# Antibody replacements at a loop-rich site on IspD

An isoleucine, set between a lysine and a tyrosine in a surface loop, marks the site considered here on 2-C-methyl-D-erythritol 4-phosphate cytidylyltransferase (IspD) from Wigglesworthia glossinidia brevipalpis. The binder is an antibody Fv.

Target sequence: MINHPEIIVIFPAAGIGKRMGYKYPKQYIKIKNKTILEHSISLFIDKIYVKKILIAINKKDYWFNKLSILKNKKINIVIGGKSRTESVISALKFVSKVDWVLVHDAVRPCLHKNDLNKLLKVINISPFGAILAAPIYDTVKKSYGNFISHTIKRNKLWRALTPQLFNLKILINCLKIITSKGEIITDESSALEKCGYKLNLVHGRSDNIKITYPEDLNFANFFINNIKE

Starting design: VH: QVQLVQSGAEVKKPGSSVKVSCKASGGTFSDYAMHWVRQAPGQGLEWIGYIIPMFGIAVYNQKFKDKATITADESTNTAYMELSSLRSEDTAVYYCARQSFRGTYYLFDYWGQGTLVTVSS VL: DIQMTQSPSTLSASVGDRVTITCSASSSIGNMHWYQQKPGKAPKLLIYAASSLESGVPARFSGSGSGTEFTLTISSLQPDDFATYYCQQHNSYPYTFGQGTKVEVK

Predicted complex (target, then binder):
């Protein structure tokens, strides 16, 4: 009897976070008494249209079971793989009875509700999916070793963000094709692009940062204070 | 703080229709389910259905599927319920209620003040 | 549909009394709440998930139960507590309420 969209959200969270210099995976660093992972999940957990949240963790993850908030009935774990792509594929094995999937970075704790809602409205107009993206403001250089090769024209260039929204069957098929060719991708939208699908580009906020370096923690702390309900 | 303000009382004749509004403020509107609940005079509460405004698709209690039409307008943060082919049995107070989440449970934490719809000849 | 049946329908009590209201579900549920309603007012959430007290609700209110049988208890009735109380399941469509229990002055 439910006739609105139902969505499963996948968090690839099997990475170790070498660039942060911490003893433990960066998604478990706390900001305002919640881990980065918990902040990244929190926007999705209370939405009636989110059927399930799948978190792909490292098989040697000793920190996940300490997170009481993640014992919510919507939250399920899977064992991820050696790459982001393998982790998403592992989670997709447990996805059924939905037409749409979101993939969101475990270390993007600053997502605004309005950006998520804009992305999800693409369900009304696209059979394929969409990504959040922000414009590039800095000049972009292509390198040749340690030298500048040339400037890349930045108009019509965008930083790919997450969440990324996909038709479930198409995502599964494209990921299978890409992995059979041995190709390495940095986001899931690349798999659909390489399979010839046209994804919508949704203008998202620049403060939807991915925590990558230690200084990003200060930015995330500031931006989390400014998230609107 | 979320606040829900409903349109005023209505007196209607049998066979007519009425549209009740519920304006939300103090929080997000588009991604939370807005429910409608009725209470006939001296009676208990009956759940009618809900809408998730950003999807524009309503879910109905089967009892009310041919009676009620639930819609939403994201530009004004307002949910609507239209009741058609009114009969005297439709006389009730109609509430909107926002669905929220506590731990692992959904519930109604914010309610509108109610709109009395009186159907009489 | 999950039927919610409250007992009693009406309860006469005095200030200071211990009041107990029961609610039975026609099948096992895990998502059940209690609401208070005063005349001319909207329902107000009192207790969620059978036993968790909503913020701002006095500690004299408590809830218990699981499965199909639930209770709401007011340990020492106060003048502000004369109202109608509803249980509600939020477990399965259609969502349903008990018929209500009116607590009135003896």
């Amino acid at each position: 009897m439910i006739n609105h969209p139902e969505i499963i959200v996948i968090f690839p969270a099997a990475g170790i976070g070498k660039r942060m210099g911490y003893k433990y995976p960066k998604q478990y660093i706390k900001i305002k008494n919640k881990t980065i992972l918990e902040h990244s999940i929190s926007l999705f957990i209370d939405k009636i249209y989110v059927k399930k949240i799948l978190i792909a963790i490292n098989k040697k993850d000793y920190w996940f079971n300490k997170l009481s908030i993640l014992k919510n009935k919507k939250i399920n774990i899977v064992i991820g793989g050696k790459s982001r792509t393998e982790s998403v594929i592992s989670a997709l094995k447990f996805v059924s009875k939905v037409d749409w999937v979101l993939v969101h970075d475990a270390v993007r704790p600053c997502l605004h509700k309005n950006d998520l809602n804009k992305l999800l409205k693409v369900i009304n107009i696209s059979p394929f999916g969409a990504i959040l993206a922000a414009p590039i403001y800095d000049t972009v250089k292509k390198s040749y070793g340690n030298f500048i090769s040339h400037t890349i024209k930045r108009n019509k260039l965008w930083r790919a963000l997450t969440p990324q929204l996909f038709n479930l069957k198409i995502l599964i098929n494209c990921l299978k094709i890409i992995t059979s060719k041995g190709e390495i991708i940095t986001d899931e939208s690349s798999a659909l692009e390489k399979c010839g699908y046209k994804l919508n580009l949704v203008h998202g906020r620049s403060d939807n940062i991915k925590i990558t370096y230690p200084e990003d923690l200060n930015f995330a702390n500031f931006f989390i204070n400014n998230i609107k309900e | 703080q979320v606040q829900l303000v409903q349109s005023g009382a209505e007196v209607k004749k049998p066979g007519s229709s009425v549209k009740v509004s519920c304006k939300a403020s103090g929080g997000t509107f588009s991604d939370y389910a807005m429910h409608w609940v009725r209470q006939a005079p001296g009676q208990g509460l009956e759940w009618i259905g809900y809408i998730i405004p950003m999807f524009g698709i309503a879910v109905y209690n089967q009892k009310f599927k041919d009676k009620a039409t639930i819609t939403a307008d994201e530009s004004t943060n307002t949910a609507y319920m239209e009741l058609s082919s009114l009969r005297s049995e439709d006389t009730a107070v109609y509430y909107c209620a926002r669905q929220s989440f506590r731990g692992t449970y959904y519930l109604f934490d914010y309610w509108g003040q109610g709109t009395l719809v009186t159907v009489s000849s | 549909d999950i039927q919610m049946t409250q007992s009693p329908s009406t309860l006469s009590a005095s200030v200071g009394d211990r009041v107990t209201i029961t609610c039975s579900a026609s099948s096992s549920i895990g998502n059940m709440h209690w609401y208070q309603q005063k005349p001319g007012k909207a329902p107000k959430l009192l207790i969620y998930a059978a036993s968790s007290l909503e913020s701002g609700v006095p500690a004299r209110f408590s809830g218990s139960g699981s499965g199909t049988e639930f209770t709401l208890t007011i340990s020492s009735l106060q003048p502000d507590d004369f109202a109608t109380y509803y249980c509600q399941q939020h477990n399965s469509y259609p969502y349903t309420f008990g018929q209500g229990t009116k607590v009135e002055v003896k």

However plausible they seem, the structures and binding effects described here are predictions, not measurements. Numbering is sequential along each chain. Antibody residues are labelled heavy-chain or light-chain, and unlabelled residues belong to IspD. Each design is made from, and compared with, the best so far, called the working design.

## Heavy-chain V to Y at position 59, light-chain G to M at position 30

Heavy-chain V59 grazes M1, N3 and H4, while light-chain G30 has no stable contact. With Y and M in their places, the design probably ranks worse and is set aside. Its pose is too uncertain to suggest why.

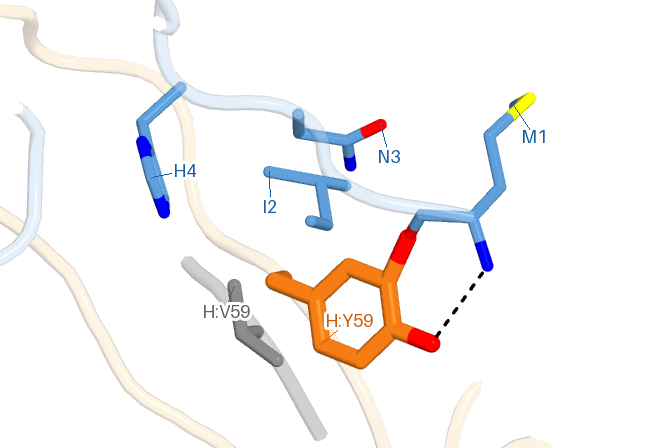
Heavy-chain V to Y at position 59, with the old side chain gray, the new one orange and target M1, I2, N3 and H4 blue. Dashes in these pictures mark polar contacts in a single prediction; the text goes by what most predictions agree on, which may be fewer bonds.

## Heavy-chain Y to W at position 106, light-chain G to T at position 30

Heavy-chain Y106 lies against I48 and K74, hydrogen bonding to K74 and the K47 backbone. Replacing it with W, alongside T for light-chain G30, is predicted to weaken binding, so the starting design stays. No reliable pose emerges, though losing the tyrosine hydroxyl may contribute.

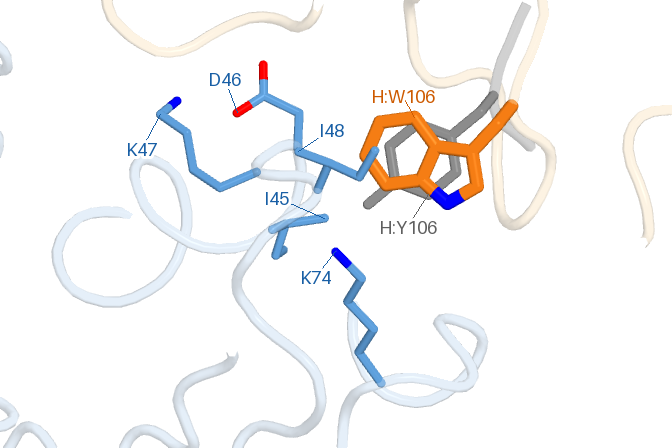
Heavy-chain Y to W at position 106, with target K47, I48 and K74.

## Heavy-chain T to S at position 104, light-chain G to S at position 30

Serine replaces both heavy-chain T104, which rests on N72, and light-chain G30. The pair ranks better and enters the working design. Light-chain S30 hydrogen bonds to K73, heavy-chain S104 only brushes K71, N72 and K73, and heavy-chain Y32 loses its hydrogen bond to K113. Either the new bond or the removal of threonine's methyl group could explain the gain.

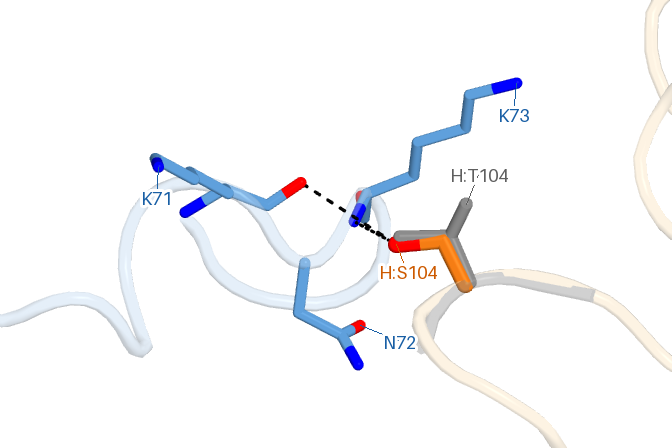
Heavy-chain T to S at position 104, with target K71, N72 and K73.

## Heavy-chain I to L at position 52 and S to T at position 104

Heavy-chain I52, nestled against H4, I48 and Y49, becomes L, and the lightly engaged heavy-chain S104 returns to T. This design is predicted to bind far more weakly and is dropped. Its pose is uncertain, but altered branching at either position might disturb the fit.

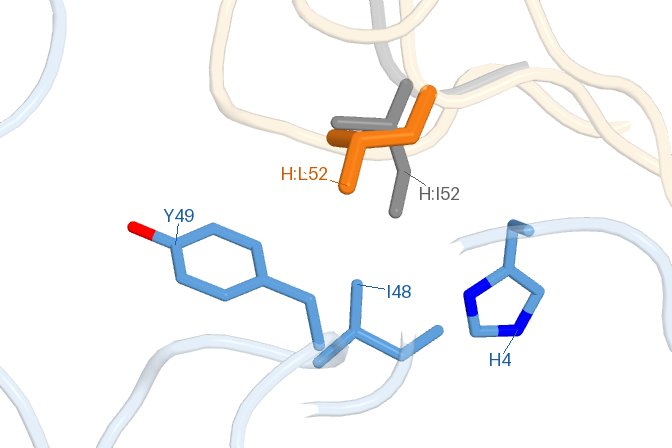
Heavy-chain I to L at position 52, with target H4, I48 and Y49.

## Heavy-chain Q to N at position 99 and S to T at position 104

Heavy-chain Q99, which just reaches I48, shortens to N, again with T for heavy-chain S104. The result ranks far worse, and neither replacement is kept. There are no dependable contacts to explain the loss.

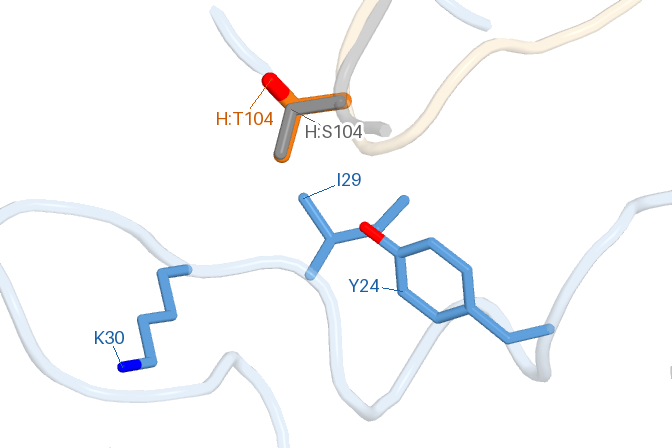
Heavy-chain S to T at position 104, with the old binder overlaid on the new pose and target Y24, I29 and K30 drawn.

## Heavy-chain Y to F at position 50 and S to T at position 104

Heavy-chain Y50 contacts H4 and I48 and hydrogen bonds to H4. Pairing F here with T for heavy-chain S104 is predicted to be strongly deleterious, so the working design stands. The pose is unresolved. The missing hydroxyl may matter, but the threonine shared by these three designs could contribute to every loss.

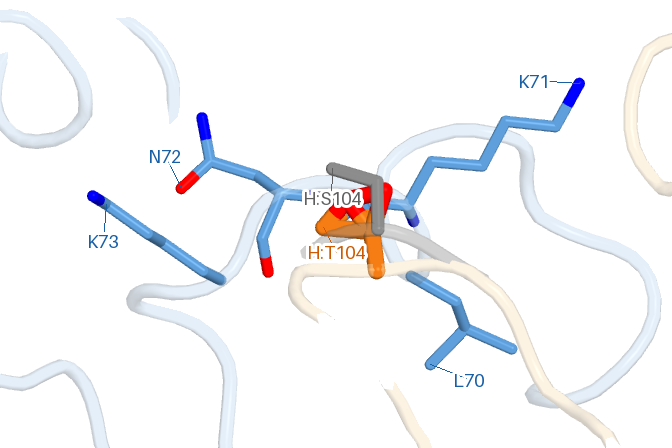
Heavy-chain S to T at position 104, with the old binder overlaid on the new pose and target L70 through K73 drawn.

## Heavy-chain Y to E at position 105

Heavy-chain Y105 makes only glancing contact with K73. Its replacement by E is predicted to strengthen binding and is carried forward. The glutamate forms a salt bridge with K73, suggesting that negative charge suits this lysine-rich stretch better than a loosely held ring.

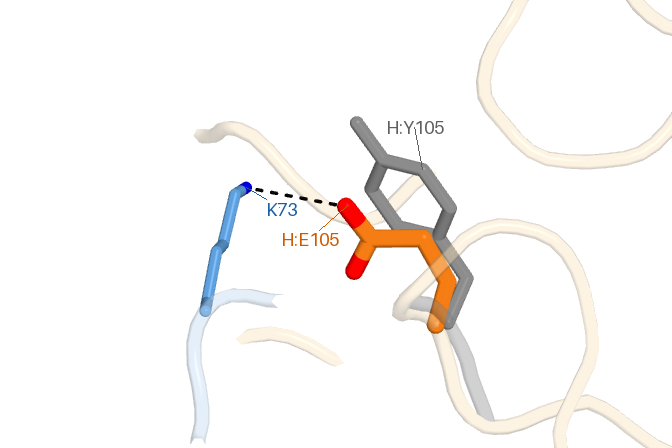
Heavy-chain Y to E at position 105, with target K73.

## Heavy-chain S to F at position 104

Heavy-chain S104, which now sits against K73, becomes F. The design is predicted to bind far worse, and serine stays. Although no clear pose results, crowding would fit both this outcome and those involving threonine.

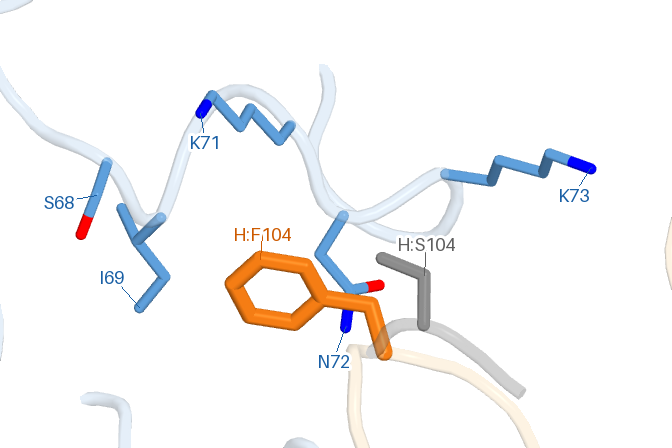
Heavy-chain S to F at position 104, with target S68, I69 and K71 through K73.

## Heavy-chain M to F at position 54 and F to K at position 101

Heavy-chain M54 lies against Y49, N117 and L120, and heavy-chain F101 against I45, D46 and N72. With F and K respectively, the design ranks far worse and is discarded. It cannot be placed reliably, and either a rigid ring at the first position or a lost ring at the second might be responsible.

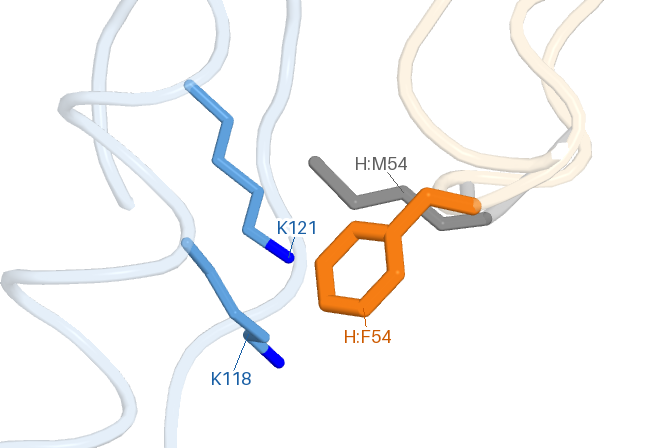
Heavy-chain M to F at position 54, with the old binder overlaid on the new pose and target K118 and K121 drawn.

## Heavy-chain M to V at position 54

The same methionine, touching Y49, N117 and L120, now changes alone to V. This is predicted to be neutral, and the working design is unchanged. Valine meets N117 and K121, and heavy-chain S104 gains a hydrogen bond to the K73 backbone. Heavy-chain D31, V59 and F101 lose their packing with N117, I2 and I45 respectively, so gains and losses may cancel.

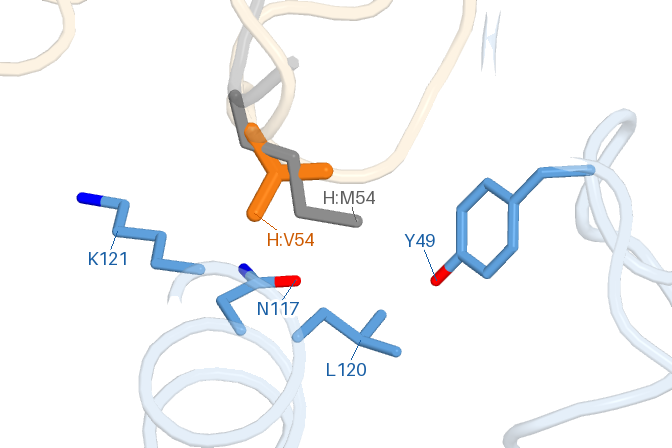
Heavy-chain M to V at position 54, with target Y49, N117, L120 and K121.

## Heavy-chain M to L at position 54 and F to Y at position 101

Heavy-chain M54, beside Y49, N117 and L120, becomes L, while heavy-chain F101, beside I45, D46 and N72, becomes Y. The combination is predicted to bind far more tightly and becomes the working design.

Both residues retain those neighbours. Leucine adds K121, while tyrosine adds K74 and a hydrogen bond to N72. Heavy-chain S104 bonds to the K73 backbone, and heavy-chain D31 and V59 lose their packing with N117 and I2. Since these peripheral shifts also accompany the neutral valine, the gain more likely reflects fuller hydrophobic packing, the new hydroxyl, or both.

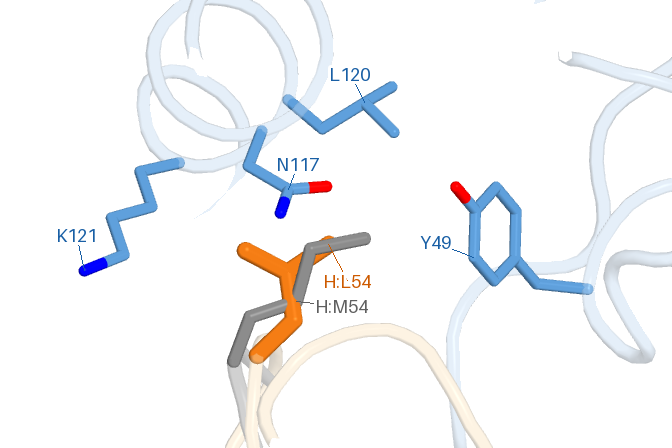
Heavy-chain M to L at position 54, with target Y49, N117, L120 and K121.

## Heavy-chain Q to M at position 99

Heavy-chain Q99, at the edge of I48, becomes M. The design ranks about the same, so glutamine remains. Methionine settles against I48, and heavy-chain V59 and light-chain Y93 pick up M1. However, heavy-chain F55 loses L120 and heavy-chain Y106 loses its bond to the K47 backbone, perhaps offsetting the extra packing.

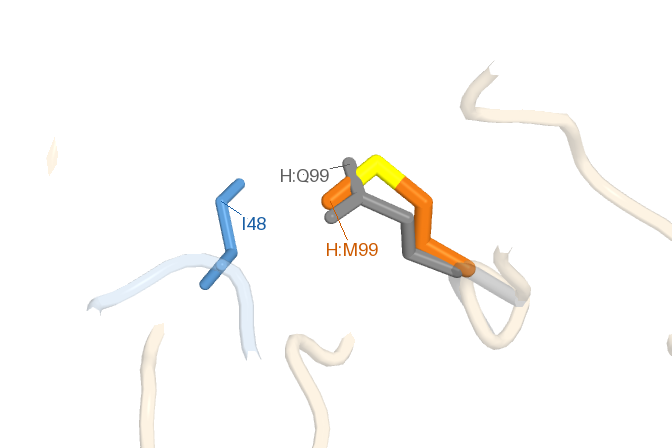
Heavy-chain Q to M at position 99, with target I48.

## Heavy-chain D to L at position 31 and Y to F at position 106

Heavy-chain D31 forms a salt bridge with K47, and heavy-chain Y106 touches I48 while bonding to K74 and the K47 backbone. Replacing them with L and F is predicted to weaken binding greatly, and neither is retained. The pose is doubtful, but neither new side chain can supply those polar interactions, a plausible cause.

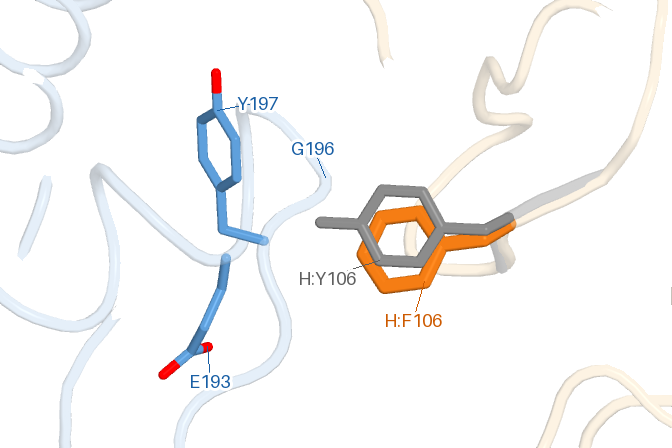
Heavy-chain Y to F at position 106, with the old binder overlaid on the new pose and target E193, G196 and Y197 drawn.

## Heavy-chain A to V at position 33 and L to Y at position 54

Heavy-chain A33 abuts I48, and heavy-chain L54 contacts Y49, N117, L120 and K121. Enlarged to V and Y, they give a design that ranks far worse and is not adopted. Without a trustworthy pose, overfilling of either space remains a conjecture.

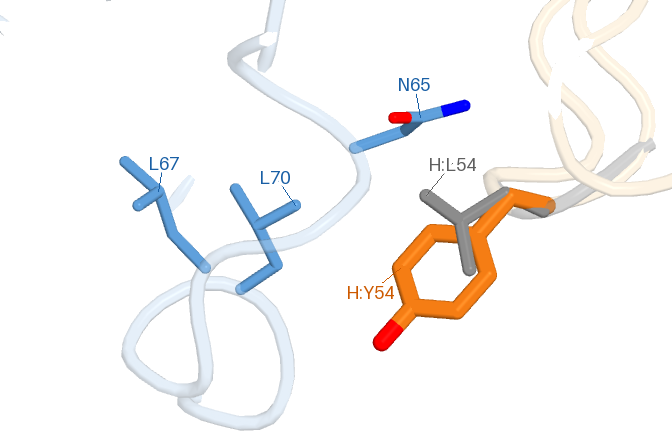
Heavy-chain L to Y at position 54, with the old binder overlaid on the new pose and target N65, L67 and L70 drawn.

## The final design and the preferences of the site

The best design overall carries heavy-chain L54, Y101, S104 and E105 with light-chain S30, and is predicted to bind far better than the start.

Final design: VH: QVQLVQSGAEVKKPGSSVKVSCKASGGTFSDYAMHWVRQAPGQGLEWIGYIIPLFGIAVYNQKFKDKATITADESTNTAYMELSSLRSEDTAVYYCARQSYRGSEYLFDYWGQGTLVTVSS VL: DIQMTQSPSTLSASVGDRVTITCSASSSISNMHWYQQKPGKAPKLLIYAASSLESGVPARFSGSGSGTEFTLTISSLQPDDFATYYCQQHNSYPYTFGQGTKVEVK

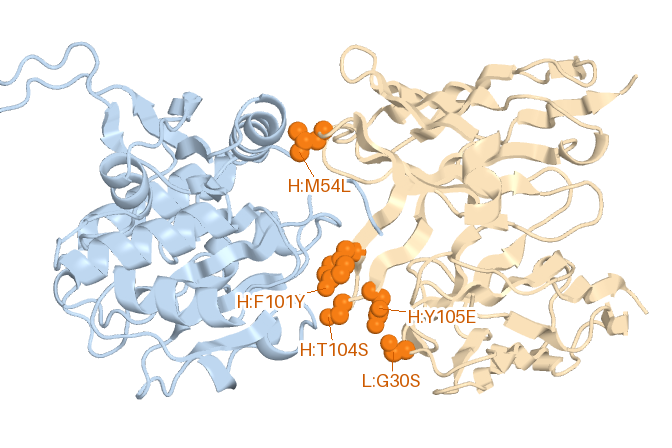
The final complex, with the target pale blue, the binder pale orange and side chains that differ from the start as orange spheres.

The predictions favor enclosing I48 with heavy-chain A33, Y50, I52 and Y106, while heavy-chain L54 and F55 cover Y49 and L120. Tyrosines at heavy-chain positions 50, 101 and 106 combine packing with hydrogen bonds. Around this core, acidic heavy-chain D31, E74 and E105 pair with K47, K121 and K73 respectively, although only the benefit of heavy-chain E105 is isolated by a single replacement.

On the heavy chain, the predictions also favor a small residue at position 104 and an aliphatic one at 54. They argue against bulk at 104 and, less certainly because the replacements come in pairs, against aromatic rings at 54, lysine at 101, reshaping the close packing at 33 and 52, or removing the polar groups at 31, 50 and 106.